# Review of a minibinder against a carbon-phosphorus lyase complex subunit

Target, a carbon-phosphorus lyase complex subunit: MALQAGFDQPIEQSQQAFRLILKALSEPGQTVTLPGGPAWGALNAASTAVLLTLADRETPLQLAAALKSEQVLTNIRFHTGAPLATHHAEIVLALFDAQLQAADLQALPHGSEISPELSASVVVQITALEGGPKRRLSGPGLEKPREISPQLPIALWDYLLERPQRFPLGLDIMLTCGERLLAIPRTTRVEEC

Starting binder: MSKKKLLLRFLRVYASAPGDVAPELVKFVEKYDLEELIEKLEKYKDLSDDEIIDEFLKEIKKQ

Predicted complex (target, then binder):
């Protein structure tokens, strides 16, 4: 069992990562590159940076089975202290990969009308940010519609095209590939082109 | 509420802000380091998302 590094310059890199994640949410579909850092086990570098920046003892996590190795769990515990969630309602941050299923998203907390802040933030590791079907994004942060074509699991496209919860309920999605991140917040409309 | 959970909440508040408000919130966040932002968010932890947006807008006007 091997401990891997965190950020080389934790304060500066966490601040840089936070601002880049915020930029990605503010300009949905725009790819940002997070600060270079480790990739723990099967986590890519961008997903690892999200954990280093946003996870701690009070952010219970859900991880897809393929990400839930001893190496990943050891490094999460050591660098962030974040526990695994023991039931769905407490999940704050969920990490999935390309094997994401519809039931995985349905099980997450989507918030409530009184407490929309209790929704999970969702990271989905994907194999490519280009080369998938073209979709059109619109909504806050976009003066003109933006086209994207990430390679997503079908269940995630179905969720994004439908968005079954009415605002302010829903999930904010962050797509990661390598060191890159692209965000699709709950306010972004996704349409077939 | 922990420091990181407050940051996650801010990301959601920001992402759900009206389109004319979001650019002002970005400029506001660029002026503060993470610890300063966390201190402000901790102050507002019991407010609704709309009330948090209102508090940040009031702070921007003081500048």

Every structure and effect described here was computed, and none was confirmed by experiment.

## 1. Leu8→Phe

The Leu8→Phe mutant was predicted to bind the target less avidly than the starting design. Leu8, in the binder's first helix, rested against target Leu54, Thr59 and Leu93. Phenylalanine kept these partners and also reached Val92 and Ser121. Nearby, binder Lys4 moved a hydrogen bond from the backbone of target Thr53 to that of Ala55, and binder Leu11 lost touch with target Ile21. The ring may have gained its extra contacts by unsettling its neighbours.

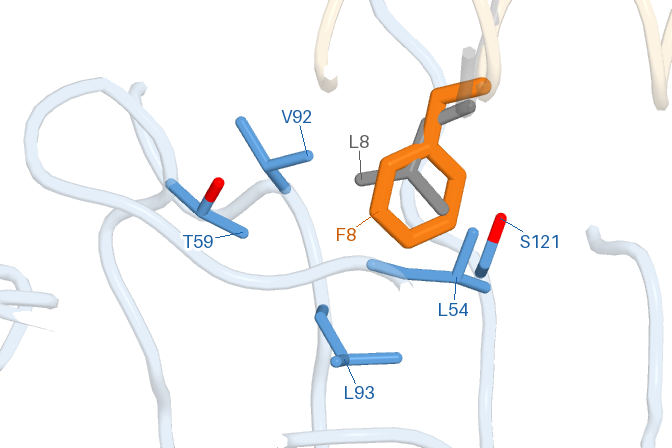
Leu8→Phe beside target Leu54, Thr59, Val92, Leu93 and Ser121, with the old side chain in gray, the new one in orange and target residues in blue. Only one of the repeated predictions is pictured each time, with dashes for its possible hydrogen bonds; some don't hold up in repeat predictions, and the text doesn't count them.

## 2. Arg12→Trp/Gly19→Val

The Arg12→Trp/Gly19→Val mutant was expected to bind worse than the starting design, which was still the current lead. Arg12, in the first helix, had lain against target Pro116, Glu117 and Arg186. Tryptophan removed the like-charge pairing with Arg186 but retained only Pro116. In the following loop, Gly19 had grazed target Pro140, whereas valine found no consistent partner. The binder also shifted: its Ser2 let go of target Asp56 and Glu58, and its Lys4 picked up Val92 and Leu93. Neither substitution could be blamed individually.

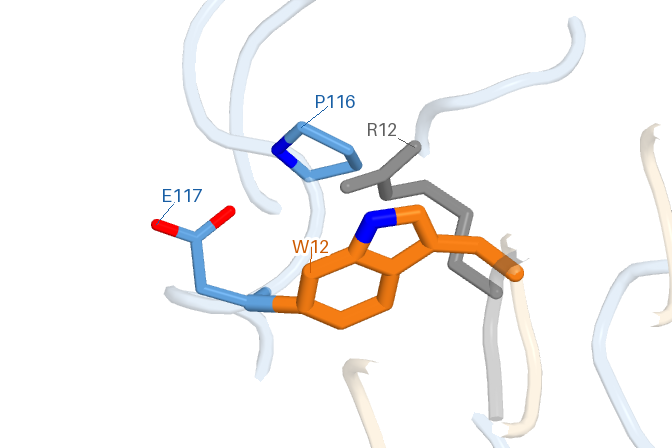
Arg12→Trp near target Pro116 and Glu117, with the old binder superimposed on the new pose.

## 3. Lys3→Leu

The model suggested that Lys3→Leu left affinity far lower than in the current lead. Lys3, at the start of the first helix, only brushed target Asp56, and leucine made similarly faint contact with Phe18 and Thr53. Binder Arg12 gained a salt bridge to target Glu117, while binder Leu8 and Ser16 lost target Thr59 and Phe167, respectively. Removing a positive charge near Asp56 may have mattered, but the contacts did not explain so large a drop.

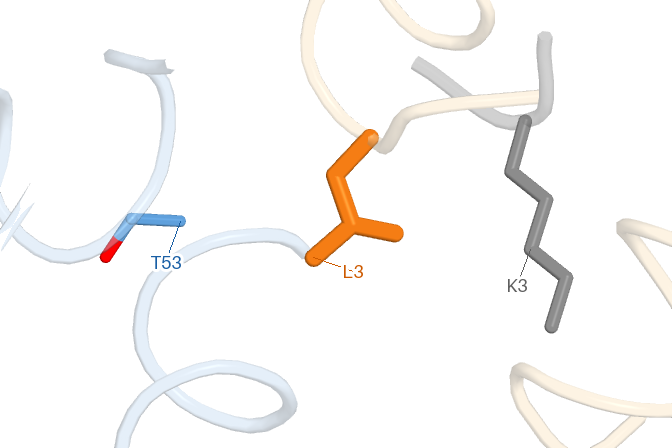
Lys3→Leu near target Thr53, with the old binder superimposed on the new pose.

## 4. Leu11→Phe

For Leu11→Phe, computed affinity was lower than for the current lead. Leu11 sat midway along the first helix, in a hydrophobic patch formed by target Phe18, Ile21, Leu22, Leu25 and Leu54. Phenylalanine touched the same residues and added none, while binder Lys4 lost its packing with target Ala55 and binder Leu8 lost Thr59. Leucine apparently filled the site already, leaving little room for a rigid ring.

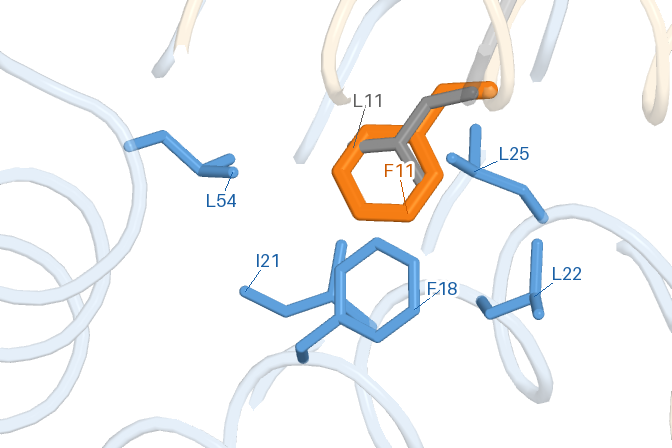
Leu11→Phe among target Phe18, Ile21, Leu22, Leu25 and Leu54.

## 5. Leu7→Tyr

The Leu7→Tyr mutant was predicted to bind less strongly than the current lead. Leu7, one helical turn before Leu11, leaned on target Phe18. Tyrosine kept that contact and extended to Leu54, but the backbone hydrogen bond from binder Lys4 to target Asp56 disappeared. The aromatic side chain may have fitted this spot less comfortably, disturbing the start of the helix.

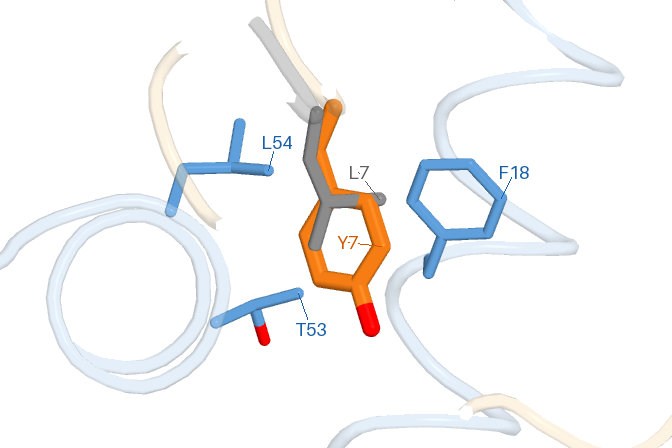
Leu7→Tyr near target Phe18, Thr53 and Leu54.

## 6. Arg12→Lys/Tyr32→Leu

The Arg12→Lys/Tyr32→Leu mutant was expected to bind more avidly than the current lead, and replaced it. Lys12 gave up arginine's packing with target Pro116 and Arg186, though it remained against Glu117 and near the positive charge of Arg186. It formed a salt bridge with target Asp172 and hydrogen bonds to the side chains of Ser119 and Ser121 and the backbones of Ser119 and Ala120. Its compact ammonium group seemed well suited to this cluster of oxygen atoms.

Leu32, in a binder loop, preserved tyrosine's backbone hydrogen bond to target Arg19, and binder Leu11 lost target Ile21. The new contacts pointed to Lys12, but this mutant alone could not separate the two substitutions.

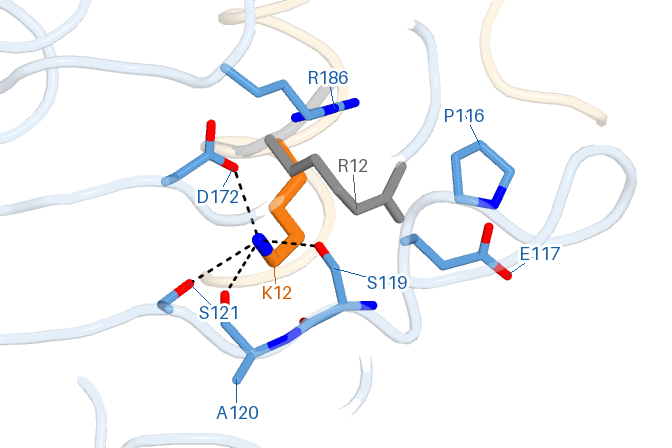
Arg12→Lys among target Pro116, Glu117, Ser119, Ala120, Ser121, Asp172 and Arg186.

## 7. Ala15→Val

The Ala15→Val mutant was predicted to bind better than the current lead. Ala15, late in the first helix, had offered only a backbone hydrogen bond to target Thr187. Valine exchanged this for packing along the target loop of Pro185, Arg186 and Thr187. Its small, branched side chain plausibly filled space that alanine had left empty. Val15 was carried forward with Lys12 and Leu32.

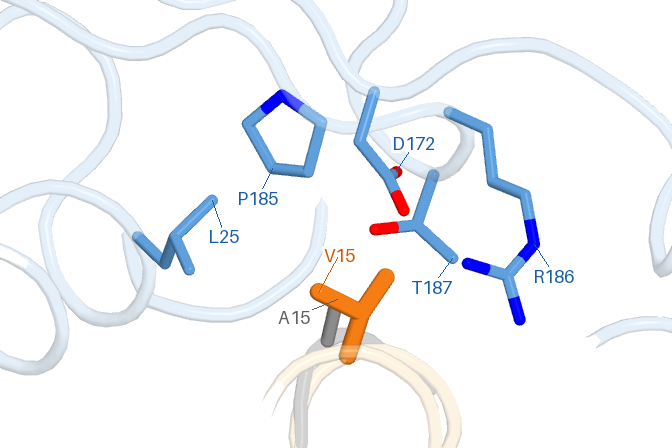
Ala15→Val near target Leu25, Asp172, Pro185, Arg186 and Thr187.

## 8. Leu7→Phe

According to the model, Leu7→Phe left affinity far below that of the current lead. Like leucine, phenylalanine touched only target Phe18. Along the helix, binder Leu8 lost target Thr59, Lys12 lost a backbone hydrogen bond that it made to target Arg186 in the lead, and Val15 traded target Thr187 for Leu25. Together with the tyrosine result, this suggested that a ring at position 7 interfered with the seating of the helix.

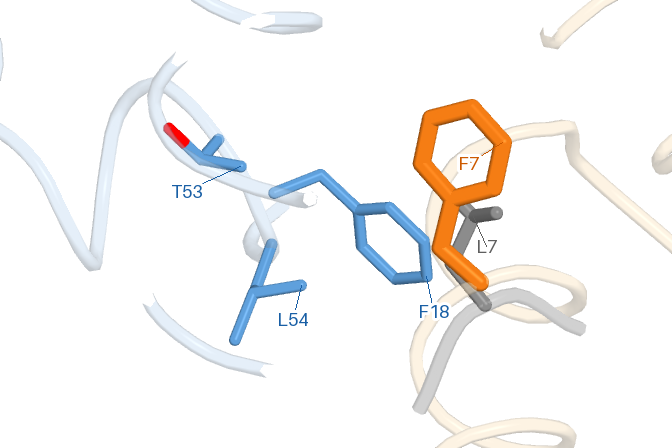
Leu7→Phe near target Phe18, Thr53 and Leu54.

## 9. Asp33→Thr

Predicted affinity for Asp33→Thr was similar to that of the current lead. Asp33, in the loop before the binder's third helix, made only glancing contact with target Gln15 and Arg19, and threonine merely skimmed Gln15. The negative charge seemed to contribute little at this edge of the interface. The lead kept aspartate.

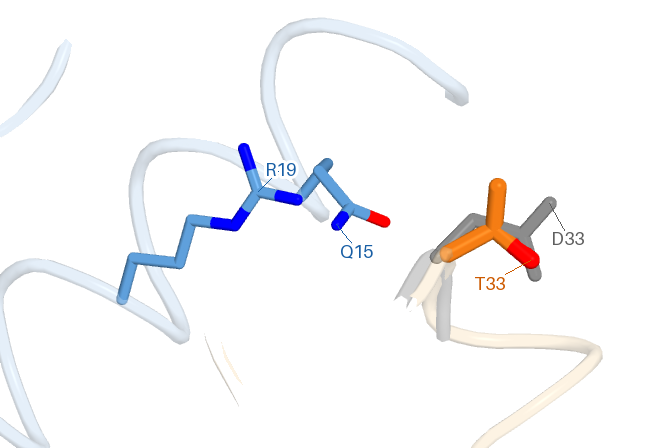
Asp33→Thr near target Gln15 and Arg19.

## 10. Lys4→Glu

The Lys4→Glu mutant was expected to bind less strongly than the current lead. Near the start of the first helix, Lys4 lay along target residues Thr53 to Asp56, hydrogen bonding to the backbone of Leu52 and, through its own backbone, to Asp56. Glutamate still touched Leu54, Ala55 and Asp56, but lost both bonds and placed a negative charge beside Asp56. The backbone bond from binder Lys12 to target Arg186 also went. Charge repulsion and the loss of a hydrogen bond donor were the likely costs.

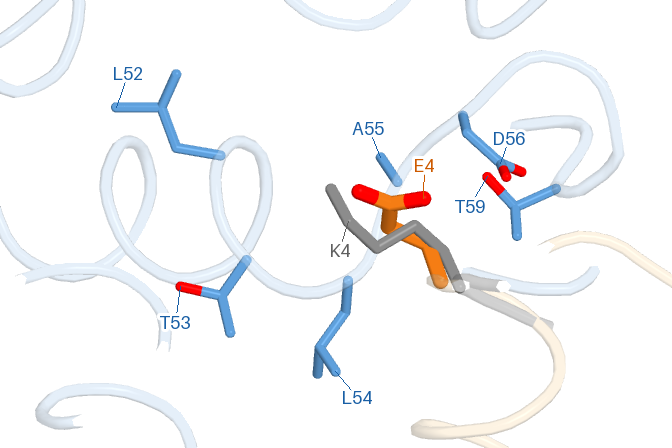
Lys4→Glu beside target Leu52, Thr53, Leu54, Ala55, Asp56 and Thr59.

## 11. Val15→Ser

The Val15→Ser mutant was predicted to bind less avidly than the current lead. Serine hydrogen bonded to target Arg186 and recovered the backbone bond to Thr187 seen with alanine, but surrendered valine's packing on Pro185, Arg186 and Thr187. Binder Lys12 again lost its backbone bond to target Arg186. As alanine had also suggested, filling this space appeared to be worth more than polar contacts.

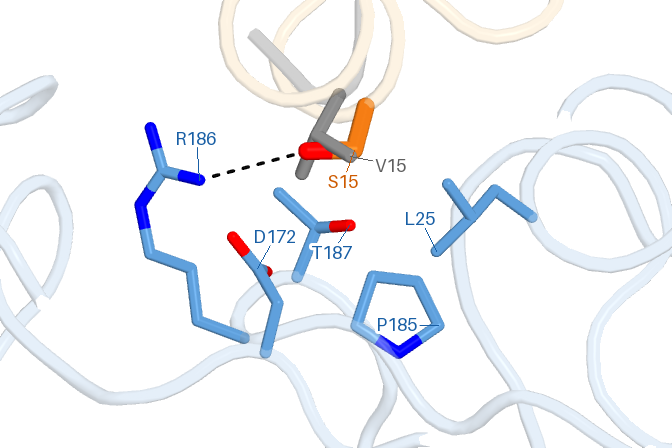
Val15→Ser near target Leu25, Asp172, Pro185, Arg186 and Thr187.

## 12. Lys12→Arg

The Lys12→Arg mutant was modelled as binding worse than the current lead. Arginine hydrogen bonded to target Ser121 and the backbones of Val92, Glu117 and Ser119, but lacked lysine's salt bridge to Asp172 and its bonds to Ala120, Arg186 and the Ser119 side chain. Binder Val15 moved from target Arg186 toward Leu25, and binder Ser16 lost a hydrogen bond to Arg186.

Because Leu32 stayed in place, this reversal isolated a benefit of lysine. Positive charge alone was evidently insufficient, perhaps because the broad guanidinium group could not settle where the ammonium group did.

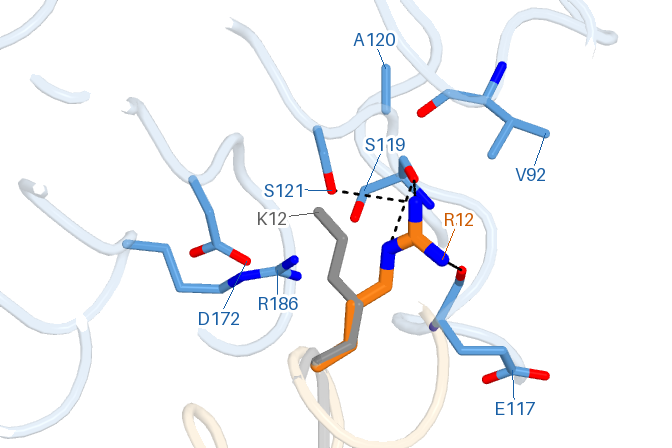
Lys12→Arg among target Val92, Glu117, Ser119, Ala120, Ser121, Asp172 and Arg186.

## 13. Lys4→Asn/Lys12→Asp

The model suggested that Lys4→Asn/Lys12→Asp lowered affinity relative to the current lead. Asn4 kept most of lysine's packing and its backbone bond to target Asp56, and bonded to the backbones of Thr53 and Ala55 instead of Leu52. Asp12 formed a salt bridge with target Arg186, but abandoned lysine's hydrogen bond network and sat near acidic Glu117 and Asp172. Binder Val15 lost target Thr187, and binder Ser16 lost Arg186. The charge reversal looked the likelier cause, although neither substitution was tested alone.

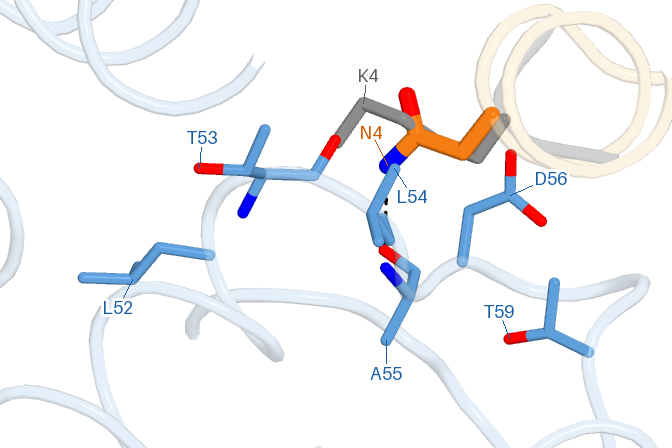
Lys4→Asn beside target Leu52, Thr53, Leu54, Ala55, Asp56 and Thr59.

## 14. Ser16→Met

For Ser16→Met, computed affinity was about level with the current lead. At the end of the first helix, methionine replaced serine's hydrogen bond to target Arg186 with packing against Pro116, Phe167 and Arg186. Binder Val15 gained target Leu25, while binder Lys12 lost bonds to target Ser119, Ala120 and Ser121 and gained one to the Glu117 backbone. Added packing and lost polar contacts may have cancelled out. Methionine was not retained.

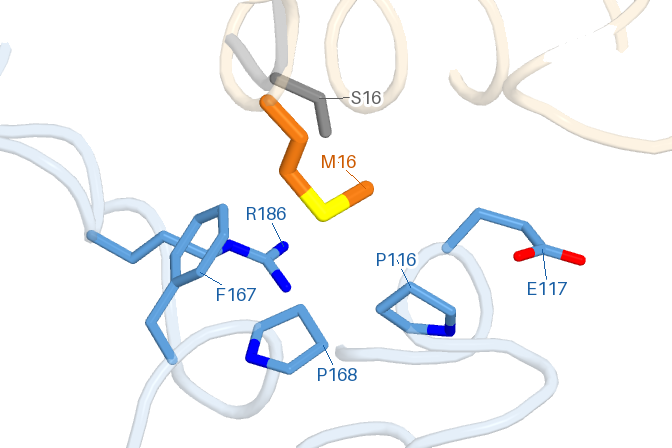
Ser16→Met near target Pro116, Glu117, Phe167, Pro168 and Arg186.

## 15. Val15→Phe/Asp49→Ser

The Val15→Phe/Asp49→Ser mutant was predicted to bind far less strongly than the current lead. Phe15 kept target Pro185 but left Arg186 and Thr187 for Leu25 and Ser26. In the binder's fourth helix, Ser49 replaced aspartate's like-charge pairing with target Glu117 by a hydrogen bond, and also touched Pro116.

Binder Phe10 and Leu11 lost target Leu22 and Leu54, respectively, while Lys12 rearranged its contacts and Val13 reached target Glu117. An oversized ring at position 15 may have pried at the hydrophobic contacts, but the effect of Ser49 was not separated from it.

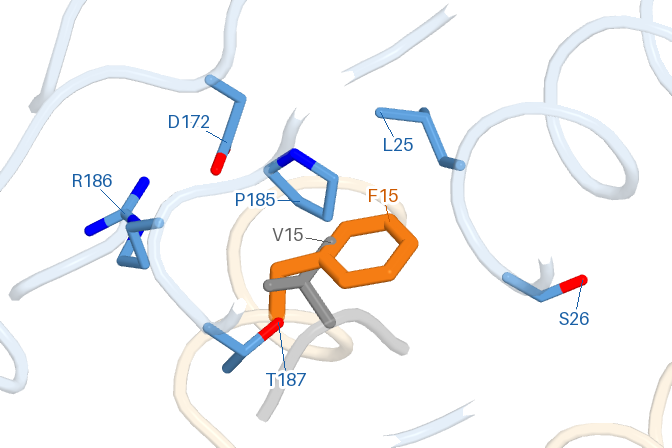
Val15→Phe near target Leu25, Ser26, Asp172, Pro185, Arg186 and Thr187.

## 16. Ser16→Glu

The Ser16→Glu mutant was expected to bind more avidly than the current lead, and took its place. Glutamate turned serine's hydrogen bond with target Arg186 into a salt bridge and packed against Pro116. It also came near acidic target Glu117, and binder Lys12 lost its backbone bond to Arg186 but kept its side-chain network. Since methionine had reached Pro116 without a net gain, the likely advantage was pairing with Arg186 while leaving that network intact.

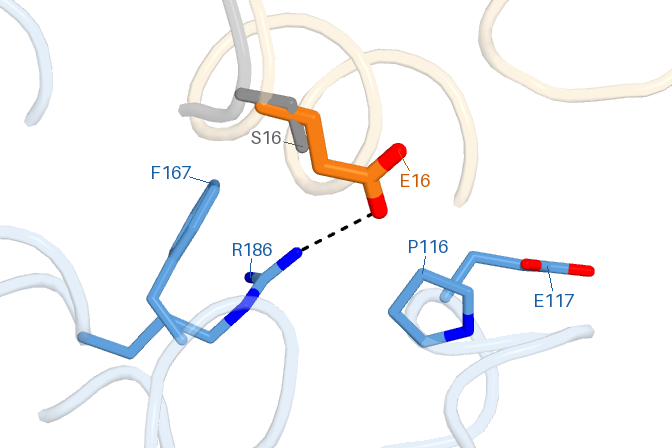
Ser16→Glu near target Pro116, Glu117, Phe167 and Arg186.

## The final lead and what the target wants

The best design carried Arg12→Lys/Ala15→Val/Ser16→Glu/Tyr32→Leu. It was predicted to bind far better than the starting design, with a confidently modelled interface.

Final binder: MSKKKLLLRFLKVYVEAPGDVAPELVKFVEKLDLEELIEKLEKYKDLSDDEIIDEFLKEIKKQ

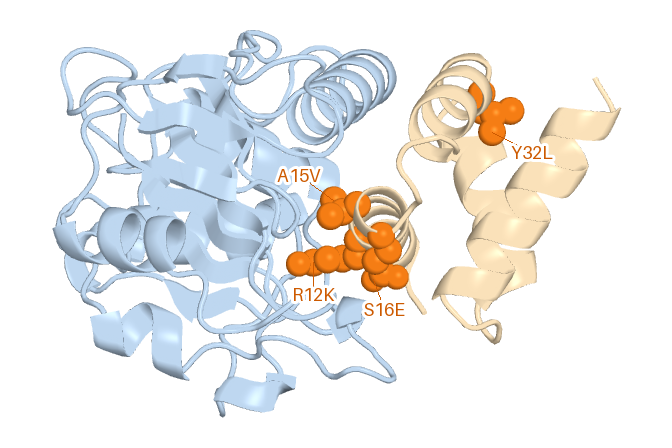
The whole final complex, with the target in pale blue, the binder in pale orange and side chains that differ from the start as orange spheres.

The binder's first helix carried most of the modelled interface. The predictions favored leucine at binder positions 7, 8 and 11, facing the hydrophobic surface around target Phe18, Leu22, Leu25, Leu54 and Leu93. Binder Phe10, Tyr14, Leu34 and Leu37 added packing around target Phe18 and Leu22, and Ser2 held target Asp56 and Glu58, but none of these was varied. Binder position 33 tolerated threonine, and the value of Leu32 remained unresolved.

The predictions also favored lysine at binder positions 3 and 4, near target Asp56, and lysine over arginine at 12, reaching target Ser119, Ser121 and Asp172. Position 15 did best with a small, branched hydrophobic side chain against target Pro185 to Thr187, and position 16 with glutamate paired to target Arg186. They argued against aromatic rings at 7, 8 and 11, leucine at 3, an acid at 4 and serine at 15. Less certainly, because the evidence came from double mutants, they also disfavored tryptophan or aspartate at 12 and phenylalanine at 15.